A minibinder against a DUF6455 domain-containing protein from Stappiaceae

The starting design is a helical minibinder of 94 residues that lies against the helices of its target, a DUF6455 domain-containing protein from Stappiaceae. All structures and binding effects described here are computed, and none is measured in a laboratory.

Starting design: SPRLPREVRRSLIHGLYQVIFVAGGPEQVRLVLRLLAAVYDGTVREETLDEIARQASSEFVRLAAEVVRAYGRGDAAEVRRRKRALKERMARAN

Target, possibly one domain of the full protein: MNWMDRLNERAELMGRMLDTIGAMKGLPGGVQADVDMETAARRCMSCQETEKCRQWLEHHEDGADAPLKDCANAILFESWLKV

Structure prediction before any mutation:
């Protein structure tokens, strides 16, 4: 898998995670949220648990109240759900 | 406002998240996030779409904004035209 394929996979997984937990309806505005999203993407590119993430998403296609506990972005994404 | 069909929404969301992964700074991420909000929530001002089209460095983001605009206007011919342009852009990126 080349670098572009790895990027595409991780972008898919992060987008599906945010959709599954319902974070996209309450995305914060402002410069900090923009920076935080860049940070989230970087964490996802460095993530070693993409297969666990994919399997978790497959088991939560109907939604979830919180992100996968082991997700590198779990604390950040949970903070977006309190809005 | 009209909601995007599921397959169009999935394609836009997928591509917009890809842009976040290569964005050239938080200013470009802001444009992507505004467009993502429109894709999820349905309603966006055309002035916002105009700003995105002018300021986005990504061709995908500019094309995605035009798809959202066409759906918001209910212009079926424009929707077909903009979806085709987006599909062609995705093919070049692969």
């Amino acid at each position: 898998m080349n670098w572009m394929d790895r990027l595409n996979e991780r972008a898919e997984l992060m987008g599906r995670m945010l959709d599954t937990i319902g974070a996209m309806k309450g995305l914060p505005g402002g410069v900090q949220a923009d920076v935080d999203m860049e940070t989230a993407a970087r964490r996802c590119m460095s993530c070693q648990e993409t297969e666990k993430c994919r399997q978790w998403l497959e088991h939560h296609e109907d939604g979830a109240d919180a992100p996968l506990k082991d997700c590198a972005n779990a604390i950040l994404f949970e903070s977006w759900l309190k809005v | 406002s009209p909601r995007l069909p599921r397959e169009v929404r999935r394609s836009l969301i997928h591509g917009l998240y890809q842009v976040i992964f290569v964005a050239g700074g938080p200013e470009q991420v802001r444009l992507v996030l505004r467009l993502l909000a429109a894709v999820y929530d349905g309603t966006v001002r055309e002035e916002t779409l105009d700003e995105i089209a002018r300021q986005a460095s990504s061709e995908f983001v500019r094309l995605a904004a035009e798809v959202v605009r066409a759906y918001g206007r209910g212009d079926a011919a424009e929707v077909r035209r903009r979806k085709r342009a987006l599909k062609e852009r995705m093919a070049r990126a692969n």

The binder presents its first two helices. On helix 1, F21 sits in a largely nonpolar pocket formed by target L7, R10, A11, M14, A41, C44 and M45, flanked by binder Y17, Q18, I20 and V22. On helix 2, P26, V29, R30 and L33 cover the target stretch from D34 to E38, while L36 and Y40 reach target M24. Each variant is compared with the parent sequence, the best design up to that point. Edits are always to the binder.

1. The edit P26->N replaces a proline at the start of helix 2 that rests on target D34 and V35. For this binder, the edit is predicted to hinder binding, and it is dropped. Asparagine only grazes target D34, V35 and E38. The lost packing of the ring probably outweighs the gains elsewhere, which include a salt bridge from binder R30 to target D34.

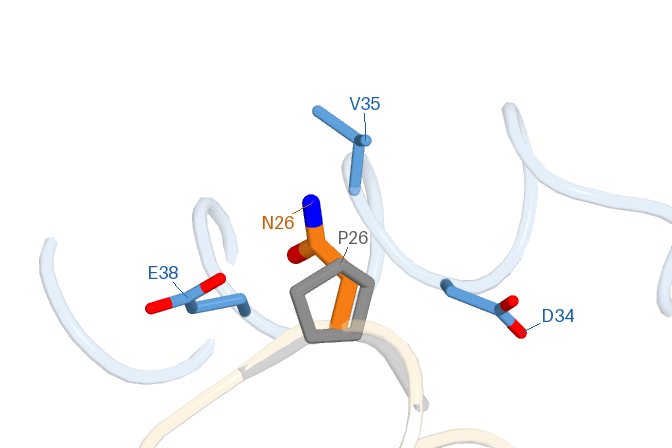
P26->N beside target D34, V35 and E38, with the old side chain gray, the new one orange and target residues blue. Dashes in these pictures mark polar contacts in a single prediction; some don't hold up in repeat predictions, and the text doesn't count them.

2. F21->Y adds a hydroxyl to the ring lodged among target L7, M14, A41 and their neighbors. With this edit, predicted affinity falls far below that of the parent sequence, so F21 stays. The variant has no reliable bound position. A likely reason is that burying a hydroxyl in a nonpolar pocket is costly.

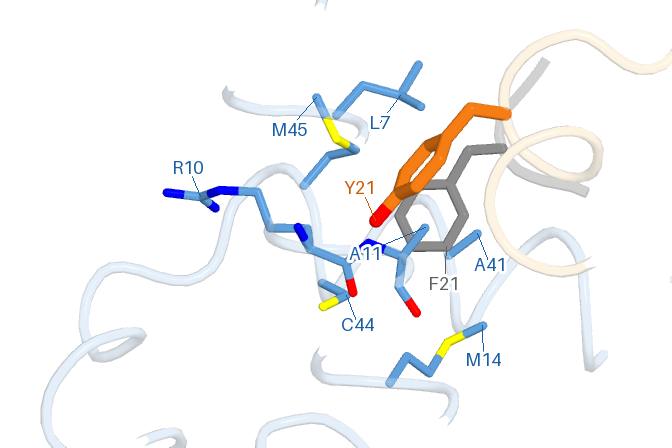
F21->Y laid onto the parent pose, with target L7, A11, M14, A41 and M45.

3. Y17->H, G25->N and L33->F come together. Binder Y17 lies on target M14, G15 and L18, the G25 backbone hydrogen-bonds to target E38, and L33 touches target M37. The mutant shows greatly diminished binding in the model and is set aside. No dependable pose emerges. A smaller ring at 17, a strained loop or crowding at 33 could each contribute.

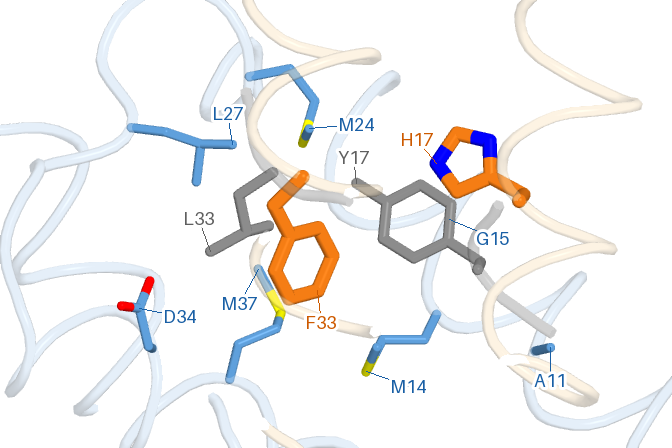
Y17->H and L33->F laid onto the parent pose, near target M14, G15 and M37.

4. F21->P puts proline in place of the helix 1 ring that fills the target pocket. This edit is predicted to hinder binding severely and is not kept. The binder cannot be placed with confidence. Proline probably leaves the pocket empty and, lacking a backbone NH, may also distort the helix.

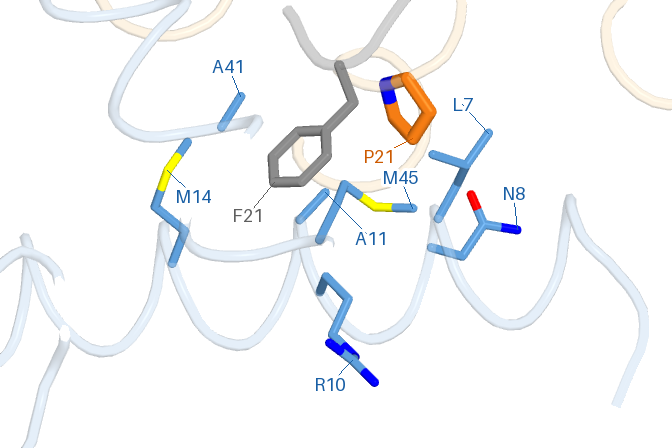
F21->P with target L7, A11, M14, A41 and M45.

5. Y40->R changes the helix 2 residue that leans on target M24. Predicted affinity increases, and this variant becomes the parent sequence. R40 hydrogen-bonds to the backbone of target M24, while binder M90 and N94 now meet target M4 and W3, respectively. Arginine is long and flexible, which plausibly lets its donor groups find a backbone carbonyl that the rigid tyrosine misses.

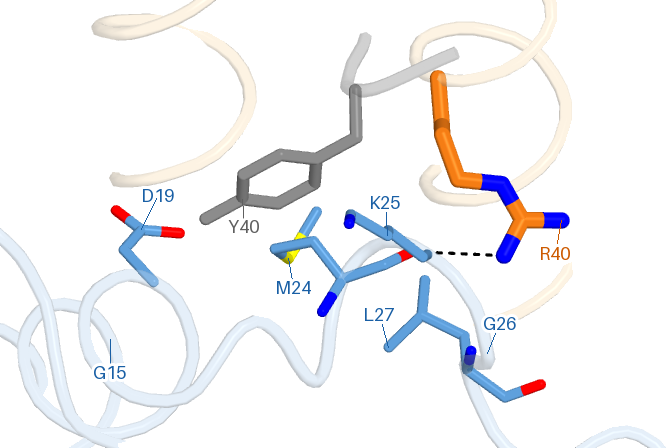
Y40->R beside target D19, M24, K25 and L27.

6. M90->G removes the helix 5 side chain that now rests on target M4. Modelled target binding is sharply diminished, so M90 is retained. Glycine hardly reaches target M4, and binder V22 loses contact with target W3. The cost probably combines lost nonpolar packing with glycine's tendency to loosen a helix.

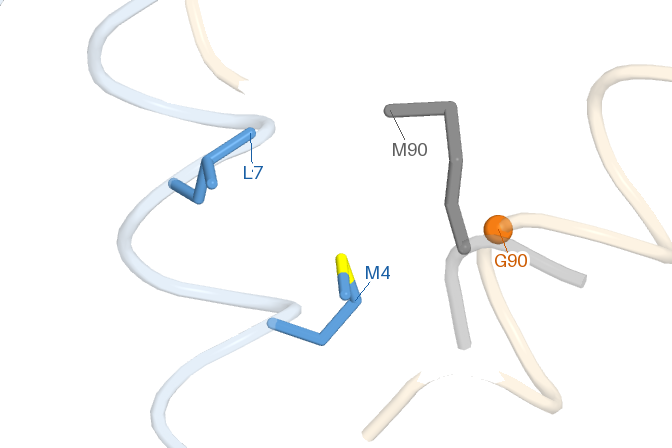
M90->G with target M4 and L7.

7. This variant combines Y17->R, G25->A and L36->M. In the parent sequence, Y17 contacts target G15, L18 and M24, G25 brushes target E38, and L36 has no lasting contact. Together the edits are predicted to hinder binding greatly, and none is kept. Without a trustworthy pose the cause is open, though loss of the aromatic face at 17 is a candidate.

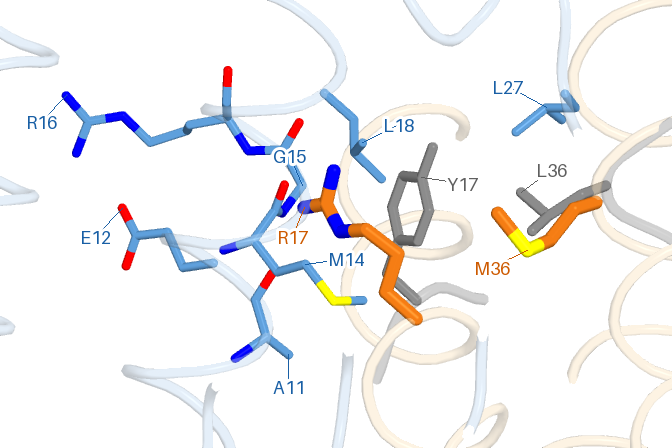
Y17->R and L36->M laid onto the parent pose, near target G15, L18 and L27.

8. H14->N alters a helix 1 residue that lies against target E12. Computed affinity rises relative to the parent sequence, and the edit is carried forward. N14 only skims target N8, A11 and E12, while binder Q18 gains packing against target N8. The smaller residue may let its neighbor settle, but the contacts do not clearly explain the gain.

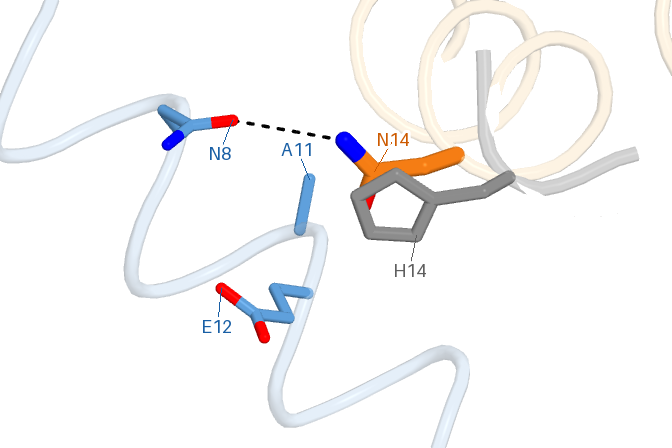
H14->N beside target N8, A11 and E12.

9. R40->F replaces the arginine that lies along target M24 and hydrogen-bonds to its backbone. The mutant's predicted binding is greatly diminished, and R40 stays. No bound arrangement is well defined. Phenylalanine cannot donate the hydrogen bond, and since the original tyrosine does support a pose, this site seems to prefer a polar tip.

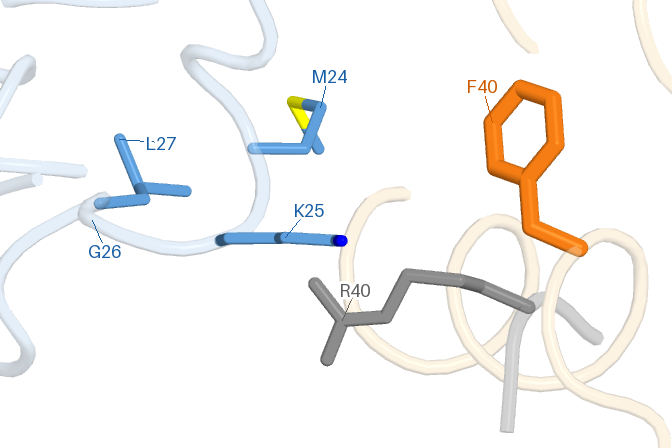
R40->F with target M24, K25, G26 and L27.

10. Q18->V, V29->I and E47->A are made at once. Binder Q18 touches target L7, N8 and A11 and hydrogen-bonds to N8, V29 touches target D34 and M37, and E47 on helix 3 has no stable contact. For this binder, the combination is predicted to help binding, and all three edits join the parent sequence. V18 keeps target L7 and A11 without the hydrogen bond, I29 adds target E38, and A47 stays off the interface. Better nonpolar packing is a plausible reason, but no single edit can be credited.

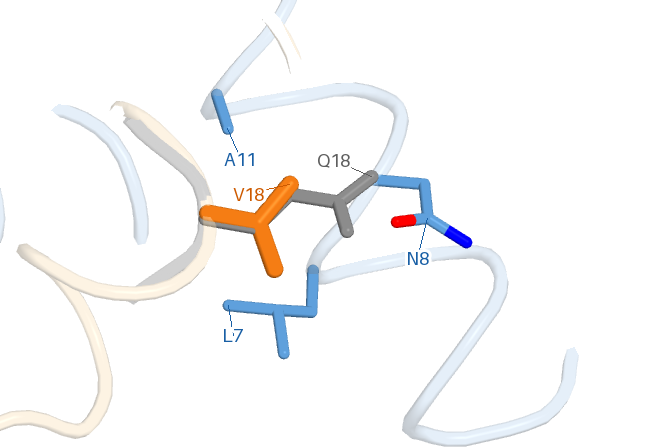
Q18->V with target L7, N8 and A11.

11. R9->K swaps one basic residue for another at a helix 1 position with no regular target contact. Predicted affinity roughly matches that of the parent sequence, which keeps R9. Lysine does not engage the target either, so the interface probably sees little difference.

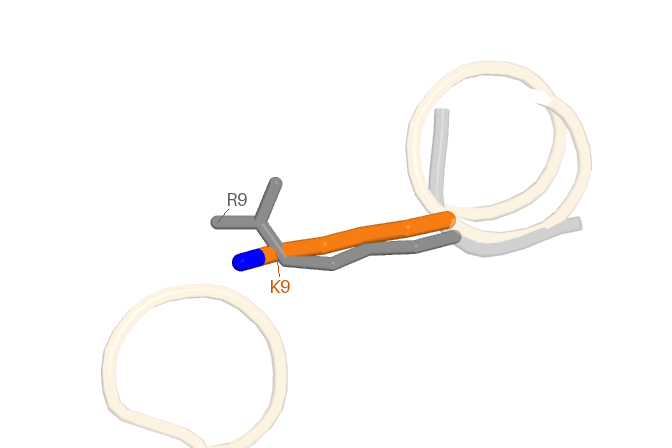
R9->K, with no target residue near enough to draw.

12. F21->E puts an acid in place of the ring held between target L7, M14, A41 and M45. Modelled target binding is strongly diminished, and the edit is discarded. The binder takes a different pose, in which E21 touches only target L7 and M45. The pocket likely cannot repay the cost of stripping water from a carboxylate.

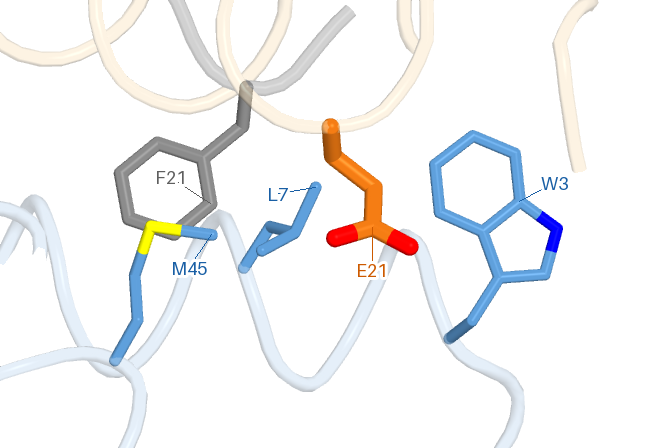
F21->E with the parent binder laid onto the variant's pose, showing target W3, L7 and M45.

13. D41->N removes a charge from a helix 2 position that makes no persistent target contact. The edit is predicted to be about binding-neutral and is not adopted. N41 also has no target partner, suggesting that this charge matters little even beside binder R40.

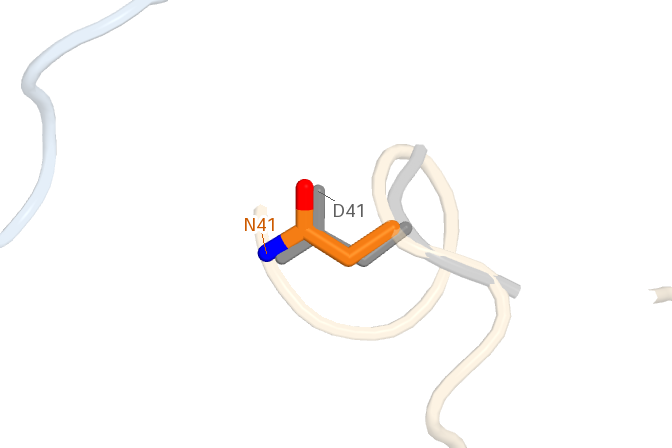
D41->N, with no target residue close enough to show.

14. R40->N shortens the side chain that packs against target M24 and bonds to its backbone. Computed affinity decreases relative to the parent sequence, so arginine remains. N40 makes only glancing contact with target M24, although binder Y17 picks up target M14. Asparagine can donate hydrogen bonds but apparently lacks the reach needed here.

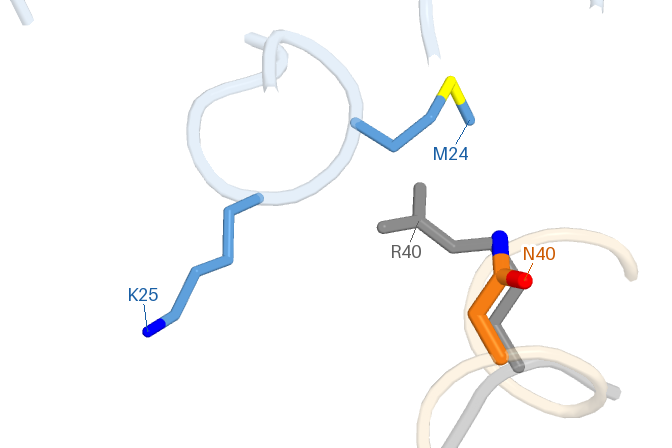
R40->N beside target M24 and K25.

15. F21->Q puts a neutral amide where the ring fills the target pocket. The mutant's predicted binding is much diminished, and it is dropped. Q21 keeps target L7, A41 and M45 but misses R10, A11, M14 and C44. Binder P26 and L33 also lose contacts, while binder R40 gains a salt bridge to target D19. Even without a charge, a polar side chain seems a poor substitute for the ring.

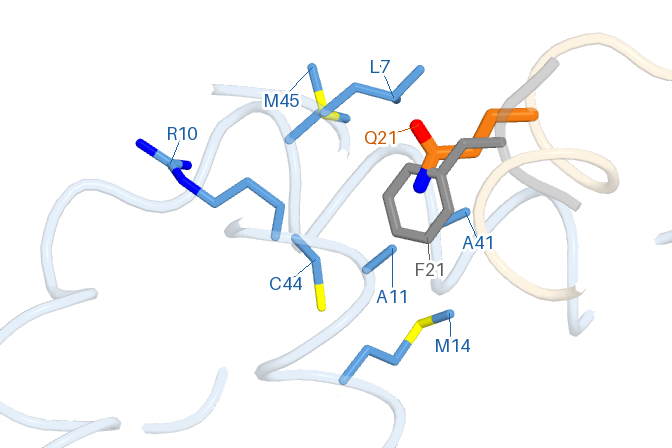
F21->Q among target L7, R10, A11, M14, A41, C44 and M45.

16. This variant carries Y17->R, V22->I and E27->I. Binder Y17 covers target G15 and L18, V22 touches target W3 and L7, and E27 has no consistent partner. The set is predicted to hinder binding severely and is not kept. The complex has no reliable pose. Every variant that replaces Y17 fares very badly, but each has other edits, so the tyrosine's importance remains an inference.

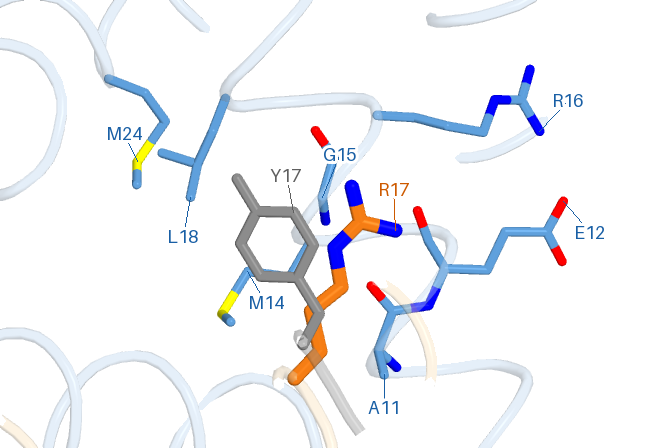
Y17->R laid onto the parent pose, near target M14, G15, R16 and L18.

17. F21->Y is made again, now in the current parent sequence, where the ring occupies the same target pocket. Predicted affinity decreases, and F21 is retained. The binder shifts so that Y21 meets target W3, R42 and M45. Binder R9 gains a salt bridge to target D19, but Y17 loses target G15 and L18, and V18 loses target A11. This again suggests that the pocket does not accommodate the hydroxyl.

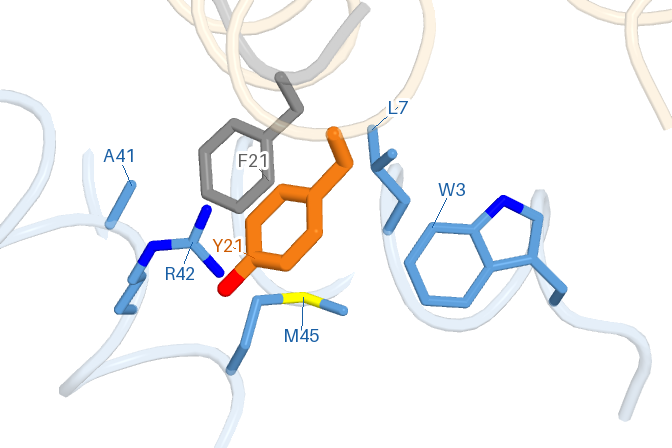
F21->Y with the parent binder laid onto the variant's pose, showing target W3, R42 and M45.

18. F21->W, L33->G and R40->P change the pocket ring, the leucine on target A33 and M37, and the arginine bonded to target M24. Modelled target binding is greatly diminished, and the parent sequence stands. No convincing pose is found. Tryptophan may be too large, glycine offers no side chain to pack, and proline cannot make arginine's hydrogen bond, but these effects cannot be separated.

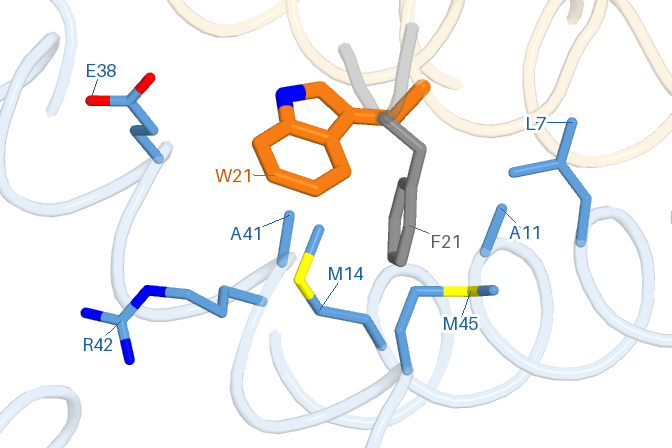
F21->W laid onto the parent pose, with target L7, M14, A41 and M45.

The best design overall is variant 10, which carries H14->N, Q18->V, V29->I, Y40->R and E47->A. It is predicted to bind far better than the starting design, and its interface is modelled with confidence.

Final design: SPRLPREVRRSLINGLYVVIFVAGGPEQIRLVLRLLAAVRDGTVREATLDEIARQASSEFVRLAAEVVRAYGRGDAAEVRRRKRALKERMARAN

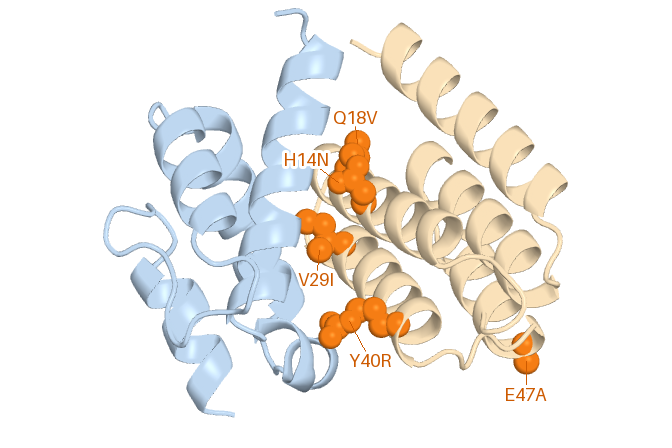
The whole final complex, with the target pale blue, the binder pale orange and side chains that differ from the start as orange spheres.

For this target, the predictions favor phenylalanine at binder position 21 above all, seated in the pocket around target L7, A11, M14, A41, C44 and M45. Around it they favor a mostly nonpolar face on helix 1: Y17 over target G15 and L18, V18 on target L7 and A11, I20 on target M37, and V22 on target W3 and L7. Asparagine is preferred to histidine at 14.

On helix 2, the favored design has P26, I29 and L33 against the target stretch from A33 to E38, though I29, like V18, is supported only as part of a group of edits. Position 40 calls for a long hydrogen-bond donor, with arginine reaching the backbone of target M24. On helix 5, position 90 does best with methionine's nonpolar side chain against target M4. The predictions argue against tyrosine, glutamine, glutamate or proline at 21, asparagine at 26, a short or purely nonpolar side chain at 40, and glycine at 90. Conservative edits off the interface, at 9 and 41, are expected to change little.